Interviewer: The target is a bacterial HTH hxlR-type domain-containing protein: MRWEELSEQPCSLARVLAILGDRWTLLVLRDCFLGVRRFDDFERSLGVTRHVLADRLKRLVEAEILAKVPYQERPLREEYRLTEKGMELYPAILSLVNWGDRHLAGVEGPPLEHVHKHCGQHMHGVLVCSECGEPLHARDVTVREGLFWKGRLLRRG

The starting nanobody, numbered sequentially along its chain, is: QVQLQESGGGLVQPGGSLRLSCAASGRTYGALEMGWFRQAPGKGREFVASIIVIFGITDYTDSVKGRFTISRDNAKNTMYLQMNNLKPEDTATYYCARNDDFFGSIRDEEYNHWGQGTQVTVSS

Predicted structure:
């Protein structure tokens, strides 16, 4: 299955992976949340070829996760800024980073400490239920058929 | 909150040097970007230099490249602007600024914390 064909799957995670399922794309997003917004700065931060970087930024713009915004008129220069849609990905990025900090950090500890601006504390993200506010763990959530499958039997499973 | 205080301005002859300091107090951590801006009498505020804090990536306006150097001392929460080979056109009030947020596509403001400014005067 080609990467582009994932967007045609009746699976939201597969559709997300069609856009974000590349290590450079996720690292570009991380850099955006750390204040990087200009092409040459992404290149310096990531060490990726200009061709690969241009391709990943183009995909993020096409998905409306980033937008190109002028910051200089003569010559015209543009930068890449997160949209509201793009900002909604932060909790997912934070969750991956929190997991990596916990399981993949060396003896020196995590590379960055995350601090909640309001309370001032070193923290990690906690996923909670939208309806009752309880913290969620893997065994707390089950699934049922949505509208796509309503009235249909899953032939393979 | 964060407060920024510039120092190190003054009167200098053309060709001279000055080092500006920007000391942060209050919540000193959490900056994503810091920068220097300047405003000459009768003109708008203009960008001089910036640093993306986590990566140490710097940028400069064309007229100061090769003459000015932005740097940061993480332990002291202090940003510096080393200004060499000063010219009369560098005369301005210099402001340090800090941004604690990434720039979103709908934001109008570049930086959300500003110092009160320090005067730099270059005259023969």
């Amino acid at each position: 299955m080609r990467w582009e064909e994932l967007s045609e799957q009746p699976c939201s995670l597969a559709r997300v992976l069609a856009i974000l399922g590349d290590r450079w794309t996720l690292l570009v997003l991380r850099d955006c949340f750390l204040g990087v917004r200009r092409f040459d700065d992404f290149e310096r931060s990531l060490g990726v070829t200009r061709h690969v970087l241009a391709d990943r930024l183009k995909r993020l713009v096409e998905a409306e996760i980033l937008a190109k915004v002028p910051y200089q008129e003569r010559p015209l220069r543009e930068e890449y800024r997160l949209t509201e849609k793009g900002m909604e990905l932060y909790p997912a990025i934070l969750s991956l980073v929190n997991w990596g900090d916990r399981h993949l950090a060396g003896v020196e500890g995590p590379p960055l400490e995350h601090v909640h601006k309001h309370c001032g504390q070193h923290m990690h993200g906690v996923l909670v239920c939208s309806e009752c506010g309880e913290p969620l763990h893997a065994r707390d959530v089950t699934v049922r058929e949505g509208l796509f499958w309503k009235g249909r039997l899953l032939r393979r499973g | 909150q964060v407060q920024l205080q510039e120092s190190g301005g003054g009167l200098v002859q053309p060709g001279g040097s000055l080092r500006l300091s920007c000391a942060a107090s209050g919540r000193t951590y959490g900056a994503l970007e810091m920068g220097w801006f300047r405003q000459a009498p009768g003109k708008g505020r203009e960008f001089v230099a910036s640093i993306i804090v986590i990566f140490g990536i710097t940028d400069y306006t064309d007229s100061v490249k090769g003459r000015f150097t932005i740097s940061r001392d993480n332990a002291k929460n202090t940003m510096y602007l080393q200004m060499n080979n000063l010219k009369p056109e560098d005369t301005a009030t210099y402001y340090c600024a800090r941004n604690d947020d990434f720039f979103g596509s709908i934001r109008d403001e570049e930086y959300n914390h500003w110092g009160q400014g320090t005067q730099v005067t270059v005259s023969s």

Designer: Every structure and binding outcome here comes from computation rather than measurement.

Interviewer: The first candidate is I57->T in the binder's CDR2. What does the isoleucine touch?

Designer: It rests against target D41, R44 and S45. The substitution brings a predicted loss, with no reliable placement of the binder. Threonine is shorter and more polar, so it probably covers that helical surface less well.

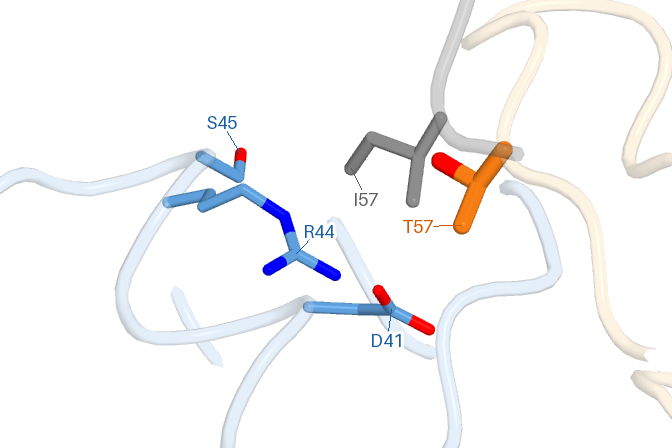
I57->T beside target D41, R44 and S45, with the old side chain gray, the new one orange and target residues blue. These views use one predicted model apiece and draw its polar contacts as dashes; the text counts only contacts that most of the models share.

Interviewer: What about G104->H in CDR3?

Designer: The glycine only grazes target L82 and M87. Predicted binding is reduced, and the pose becomes uncertain. An imidazole ring may need more room than this part of the loop offers.

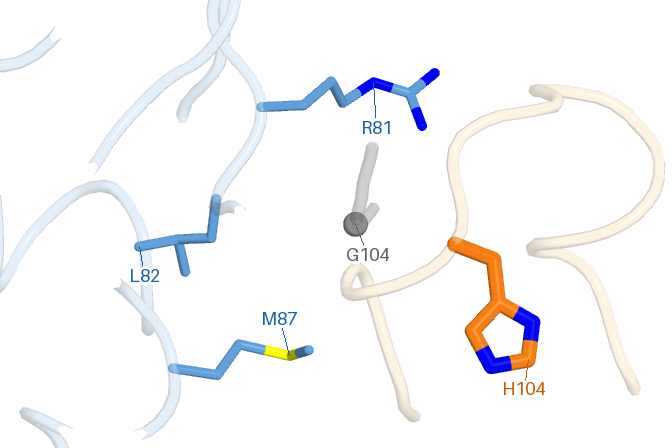
G104->H with target R81, L82 and M87.

Interviewer: And G104->P, replacing the same lightly touching glycine?

Designer: Predicted binding is essentially unchanged, so the parent sequence keeps glycine. Proline just brushes target R81, while binder I52 gains contact with target G35 and binder I57 loses target R44. The position seems to tolerate a compact residue without profiting from it.

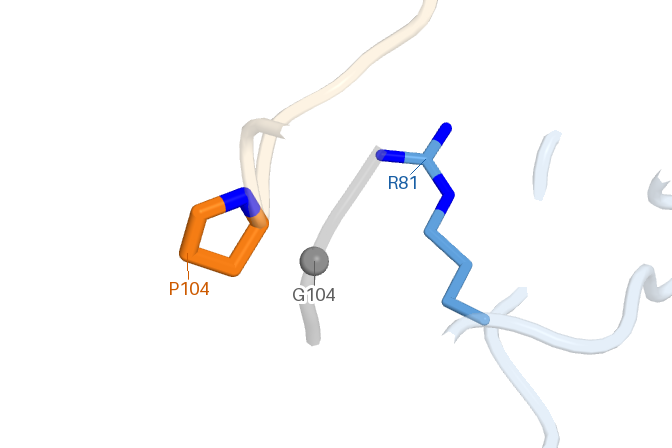
G104->P near target R81, with the old binder laid onto the new pose.

Interviewer: How does F102->P in CDR3 fare?

Designer: The phenylalanine lies against target F33, L82 and M87. The result is a predicted gain, and P102 enters the parent sequence. Proline keeps F33 and M87 and adds a backbone hydrogen bond to target R37. Binder F103 picks up target T83, E84 and M87, although two salt bridges go, binder E33 to target R37 and binder D101 to target K117. Proline's ring may hold the loop in a shape that fits while still offering a nonpolar surface.

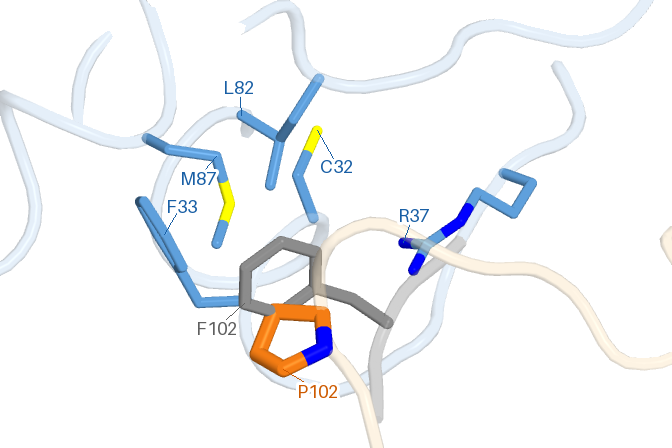
F102->P among target C32, F33, R37, L82 and M87.

Interviewer: In CDR1, what happens with L32->F?

Designer: The leucine meets target L34. There is a large predicted loss, and no dependable pose emerges. Both side chains are hydrophobic, so shape is the likelier problem: a broad, rigid ring may not fit where leucine does.

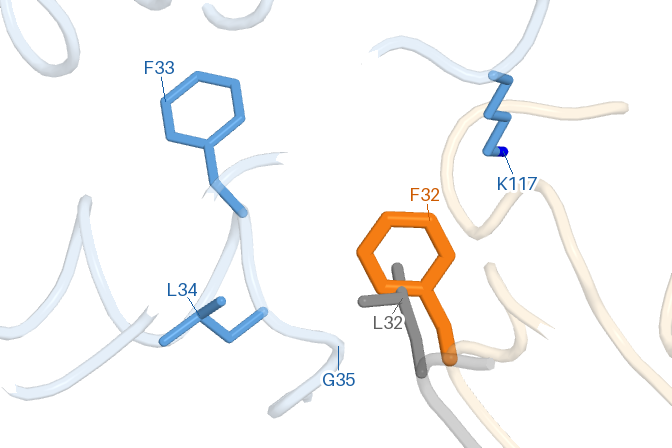
L32->F near target F33, L34, G35 and K117.

Interviewer: R107->D reverses a charge in CDR3. What surrounds that arginine?

Designer: It leans on target Y71 and sits near the like charge of target R38. Predicted binding is reduced, and the binder's placement is unclear. Removing repulsion might seem helpful, but the long side chain's contact with the tyrosine, which aspartate could hardly reproduce, may matter more.

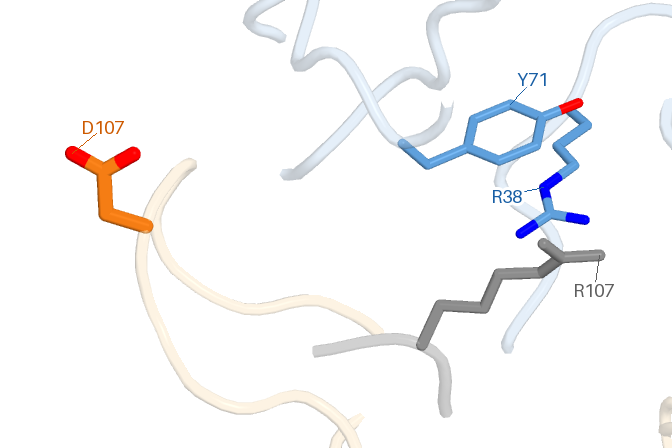
R107->D with target R38 and Y71, the variant laid onto the earlier design's pose.

Interviewer: What does S105->G do, also in CDR3?

Designer: In the current parent sequence, the serine hydrogen-bonds to target E79 and contacts target R81. This candidate shows a predicted loss. Glycine merely skims target R37 and R81. Binder P102 loses its backbone bond to R37, while binder E33 regains its salt bridge there. Losing the hydroxyl and loosening the loop could both contribute.

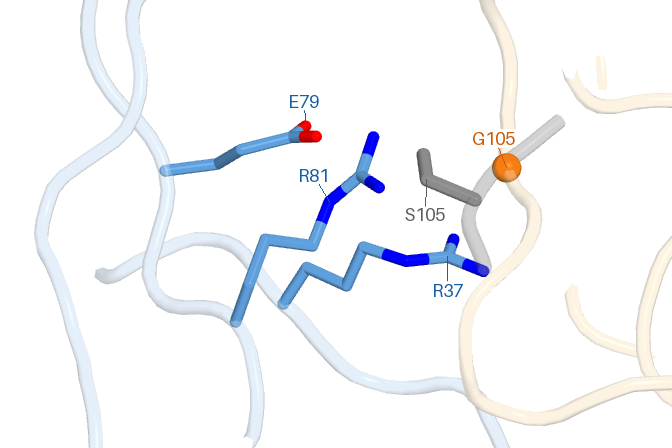
S105->G with target R37, E79 and R81.

Interviewer: Back in CDR2, how about F55->Y?

Designer: The ring nestles against target D31, L34, V36 and S45. Predicted binding is improved, and Y55 is carried forward. Tyrosine retains all those contacts and adds hydrogen bonds to target R30 and D31. Binder I54 also recovers target L34, and binder R107 reaches target E79. The hydroxyl appears to satisfy the polar edge of a patch that already suits an aromatic ring.

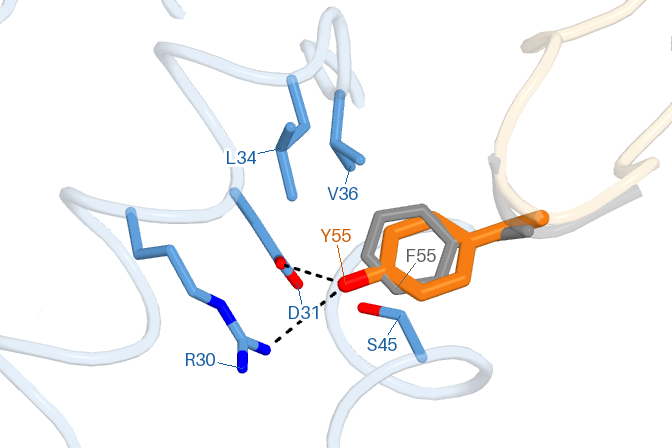
F55->Y among target R30, D31, L34, V36 and S45.

Interviewer: And P102->R?

Designer: Proline contacts target F33 and M87, with its backbone bonded to target R37. Predicted binding is sharply reduced, leaving no trustworthy pose. Arginine would bring a long, charged chain to a nonpolar patch beside another arginine, and it would release proline's restraint on the loop.

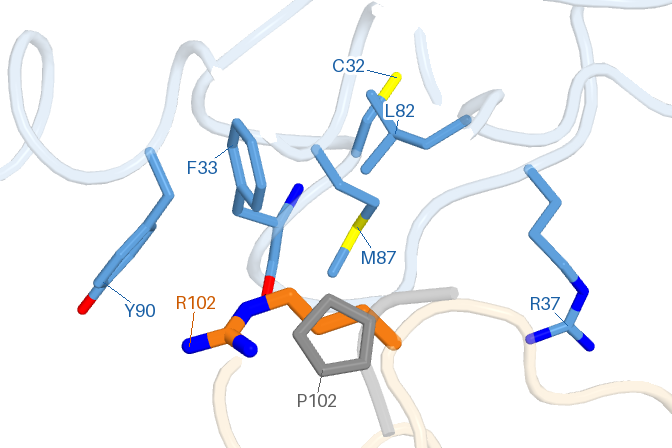
P102->R with target C32, F33, R37, L82, M87 and Y90.

Interviewer: What comes of E110->D in CDR3?

Designer: The glutamate has no persistent contact with the target. The substitution gives a predicted gain and joins the parent sequence. Aspartate makes no lasting contact either, though binder S105 now touches target R37. The contacts do not really explain this result.

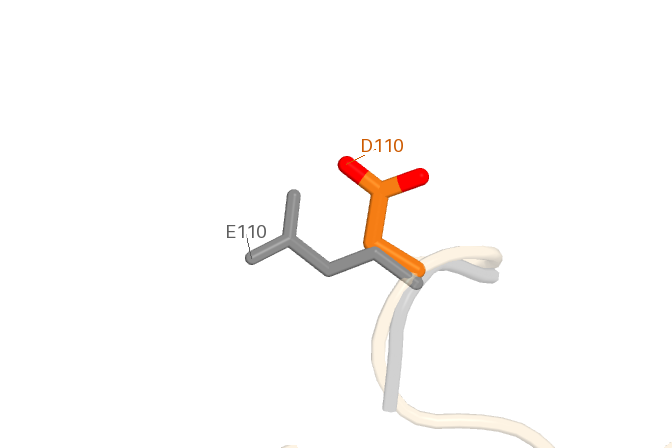
E110->D, with no target residue close enough to be drawn.

Interviewer: P102->F restores the starting residue. How does that go?

Designer: It replaces the proline that sits on target F33 and M87 and bonds to R37 through its backbone. A large predicted loss follows, with no well-defined pose. Phenylalanine was accommodated in the starting design, so context seems to matter: with Y55 and D110 present, the interface may depend more on proline's loop shape.

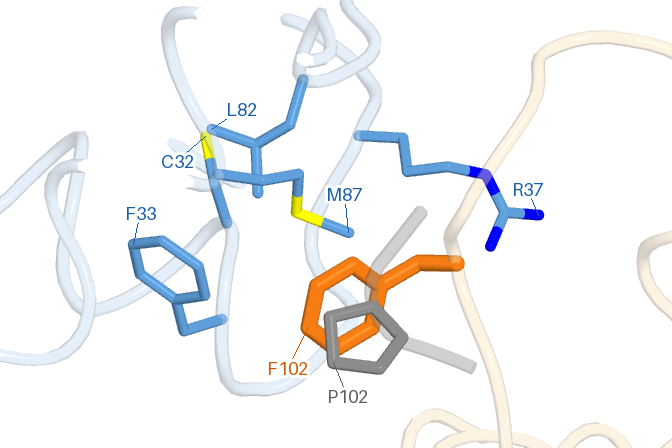
P102->F among target C32, F33, R37, L82 and M87.

Interviewer: What about I52->T in CDR2?

Designer: This isoleucine lies across target V36 and D41. Predicted binding is greatly reduced, and the binder cannot be placed with confidence. Threonine keeps the branched shape but offers less hydrocarbon, which probably weakens the packing against the valine.

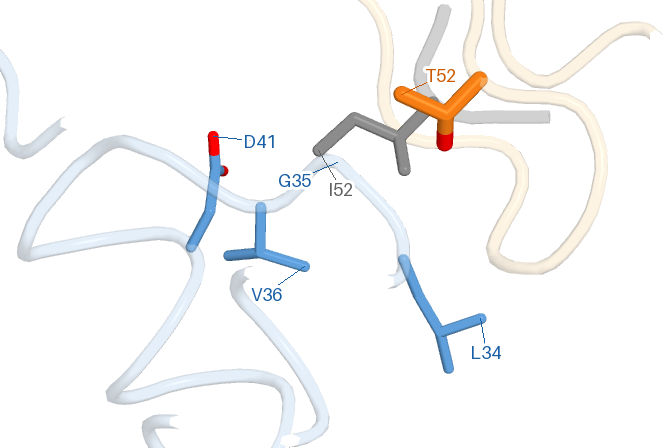
I52->T near target L34, G35, V36 and D41.

Interviewer: And F103->S in CDR3?

Designer: The phenylalanine spreads over target L82, T83, E84 and M87, and its backbone hydrogen-bonds to target R81. Predicted binding is improved, so the parent sequence takes S103. Serine keeps only the R81 bond and the M87 contact, but binder G104 gains a backbone bond to R81, and binder Y29 reaches target K117 and G120. Salt bridges from binder D59 and D62 to target R38 and R77 disappear, as does binder S105's contact with target R37. The smaller residue may let the loop's backbone settle against the target strand.

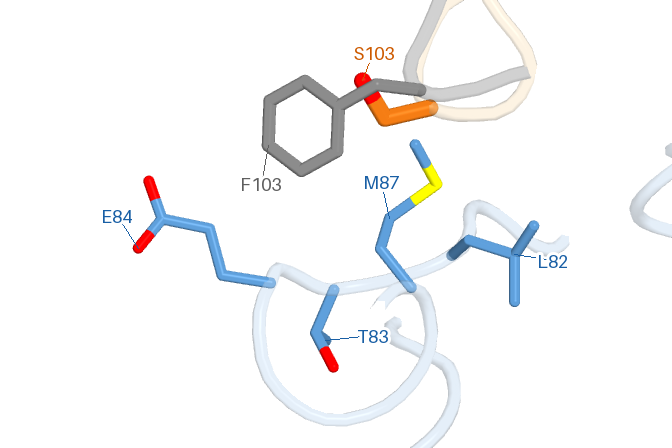
F103->S with target L82, T83, E84 and M87.

Interviewer: How does S105->R turn out?

Designer: The serine still hydrogen-bonds to target E79 and rests on R81. The candidate suffers a large predicted loss. Arginine forms a salt bridge with E79, touches target V69 and bonds to the backbone of target P70. However, binder G104 loses its bond to R81, binder I52 leaves target D41, and target R38 pairs with binder D59 instead of E33. Accommodating the long side chain seems to disturb the wider interface.

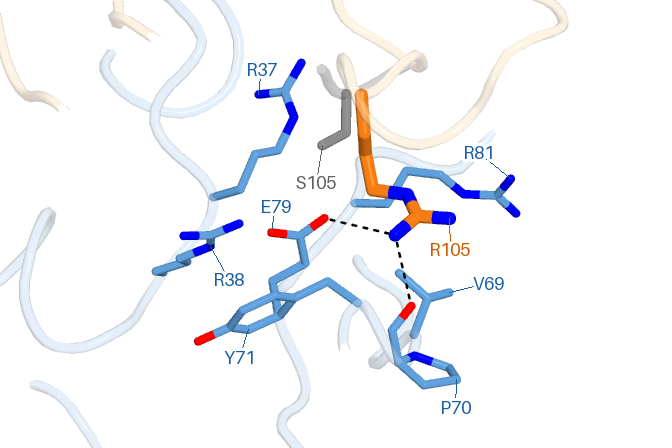
S105->R with target R37, R38, V69, P70, Y71, E79 and R81.

Interviewer: What about S105->N?

Designer: Starting from the same serine contacts with target E79 and R81, predicted binding is again much reduced. Asparagine preserves both, including the hydrogen bond. Yet binder S103 loses its backbone bond to R81, binder I52 loses target D41, and R38 switches partners as before. Even a modest increase in size may displace the loop.

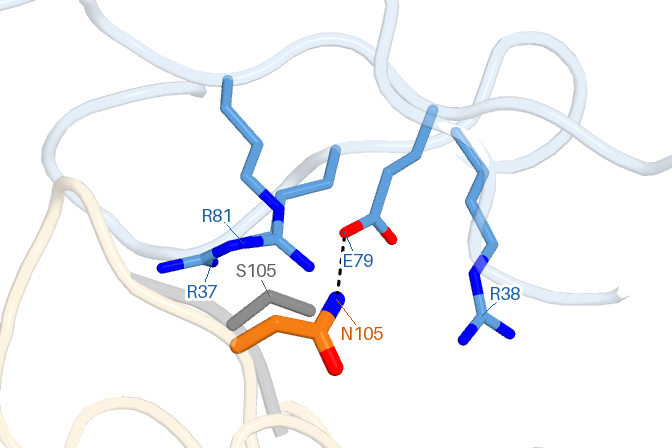
S105->N with target R37, R38, E79 and R81.

Interviewer: And S105->W?

Designer: Trading the serine's E79 bond and R81 contact for a bulky ring produces a large predicted loss. Tryptophan lies against target V69, Y71 and E79, but binder G104's bond to R81 goes, and R38 again swaps E33 for D59. Each larger replacement costs a backbone bond to R81, while glycine lacks the hydroxyl, suggesting that this position needs both small size and hydrogen bonding.

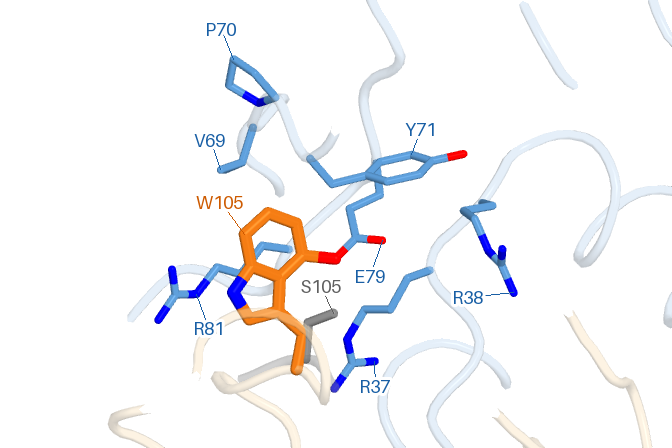
S105->W with target R37, R38, V69, P70, Y71, E79 and R81.

Interviewer: What does P102->R do now that D110 and S103 are present?

Designer: Proline still contacts target F33 and M87 and bonds to R37. The predicted loss is large here too, without a credible pose. The intervening substitutions apparently do nothing to make a flexible, charged residue fit.

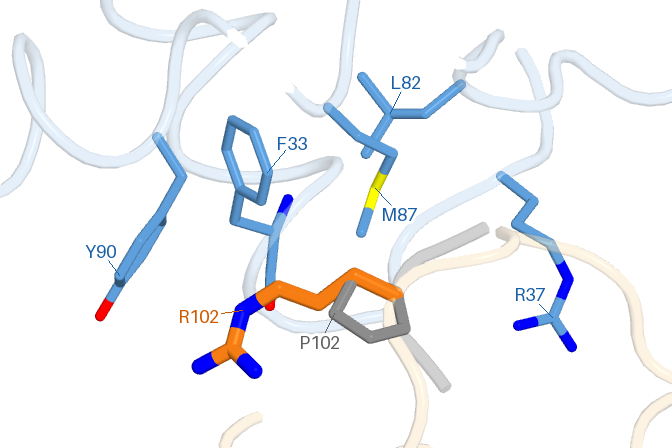
P102->R near target F33, R37, L82, M87 and Y90.

Interviewer: Which design is best overall?

Designer: The one carrying F55->Y, F102->P, F103->S and E110->D. Its predicted binding is greatly improved over the start, and its modelled interface is confident. Its sequence is: QVQLQESGGGLVQPGGSLRLSCAASGRTYGALEMGWFRQAPGKGREFVASIIVIYGITDYTDSVKGRFTISRDNAKNTMYLQMNNLKPEDTATYYCARNDDPSGSIRDEDYNHWGQGTQVTVSS

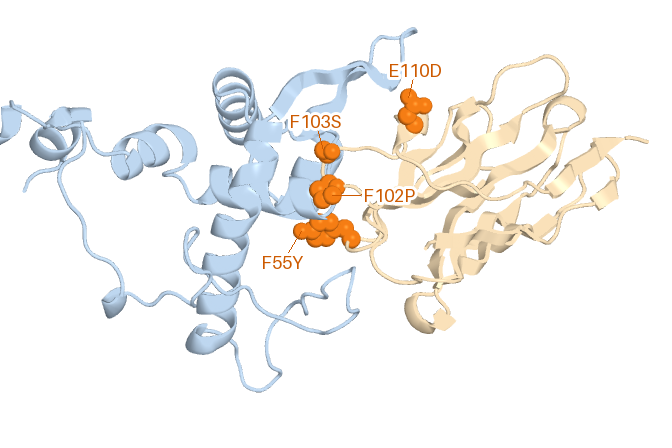
The final complex, with the target pale blue, the binder pale orange and side chains that differ from the start shown as orange spheres.

Interviewer: What does this target want from a binder?

Designer: The predictions favor aliphatic side chains at binder L32, I52 and I57, covering target L34, V36 and the helix around D41, with Y55 adding hydrogen bonds to target R30 and D31. In CDR3, they favor proline at 102 against target F33 and M87, compact residues at 103 and 104 whose backbones bond to target R81, serine at 105 facing target E79, and arginine at 107 on target Y71. Aspartate is preferred at 110 for unclear reasons. Binder Y29 on target K117, and salt bridges from binder E33 and D108 to target R38 and R81, also support the modelled interface, though they are untested.

The predictions argue against threonine at 52 or 57, phenylalanine at 32, histidine at 104, aspartate at 107, abandoning proline at 102, and either enlarging or removing the side chain at 105. New side-chain contacts appear to be a poor trade when they cost the loop its backbone bonds to the target.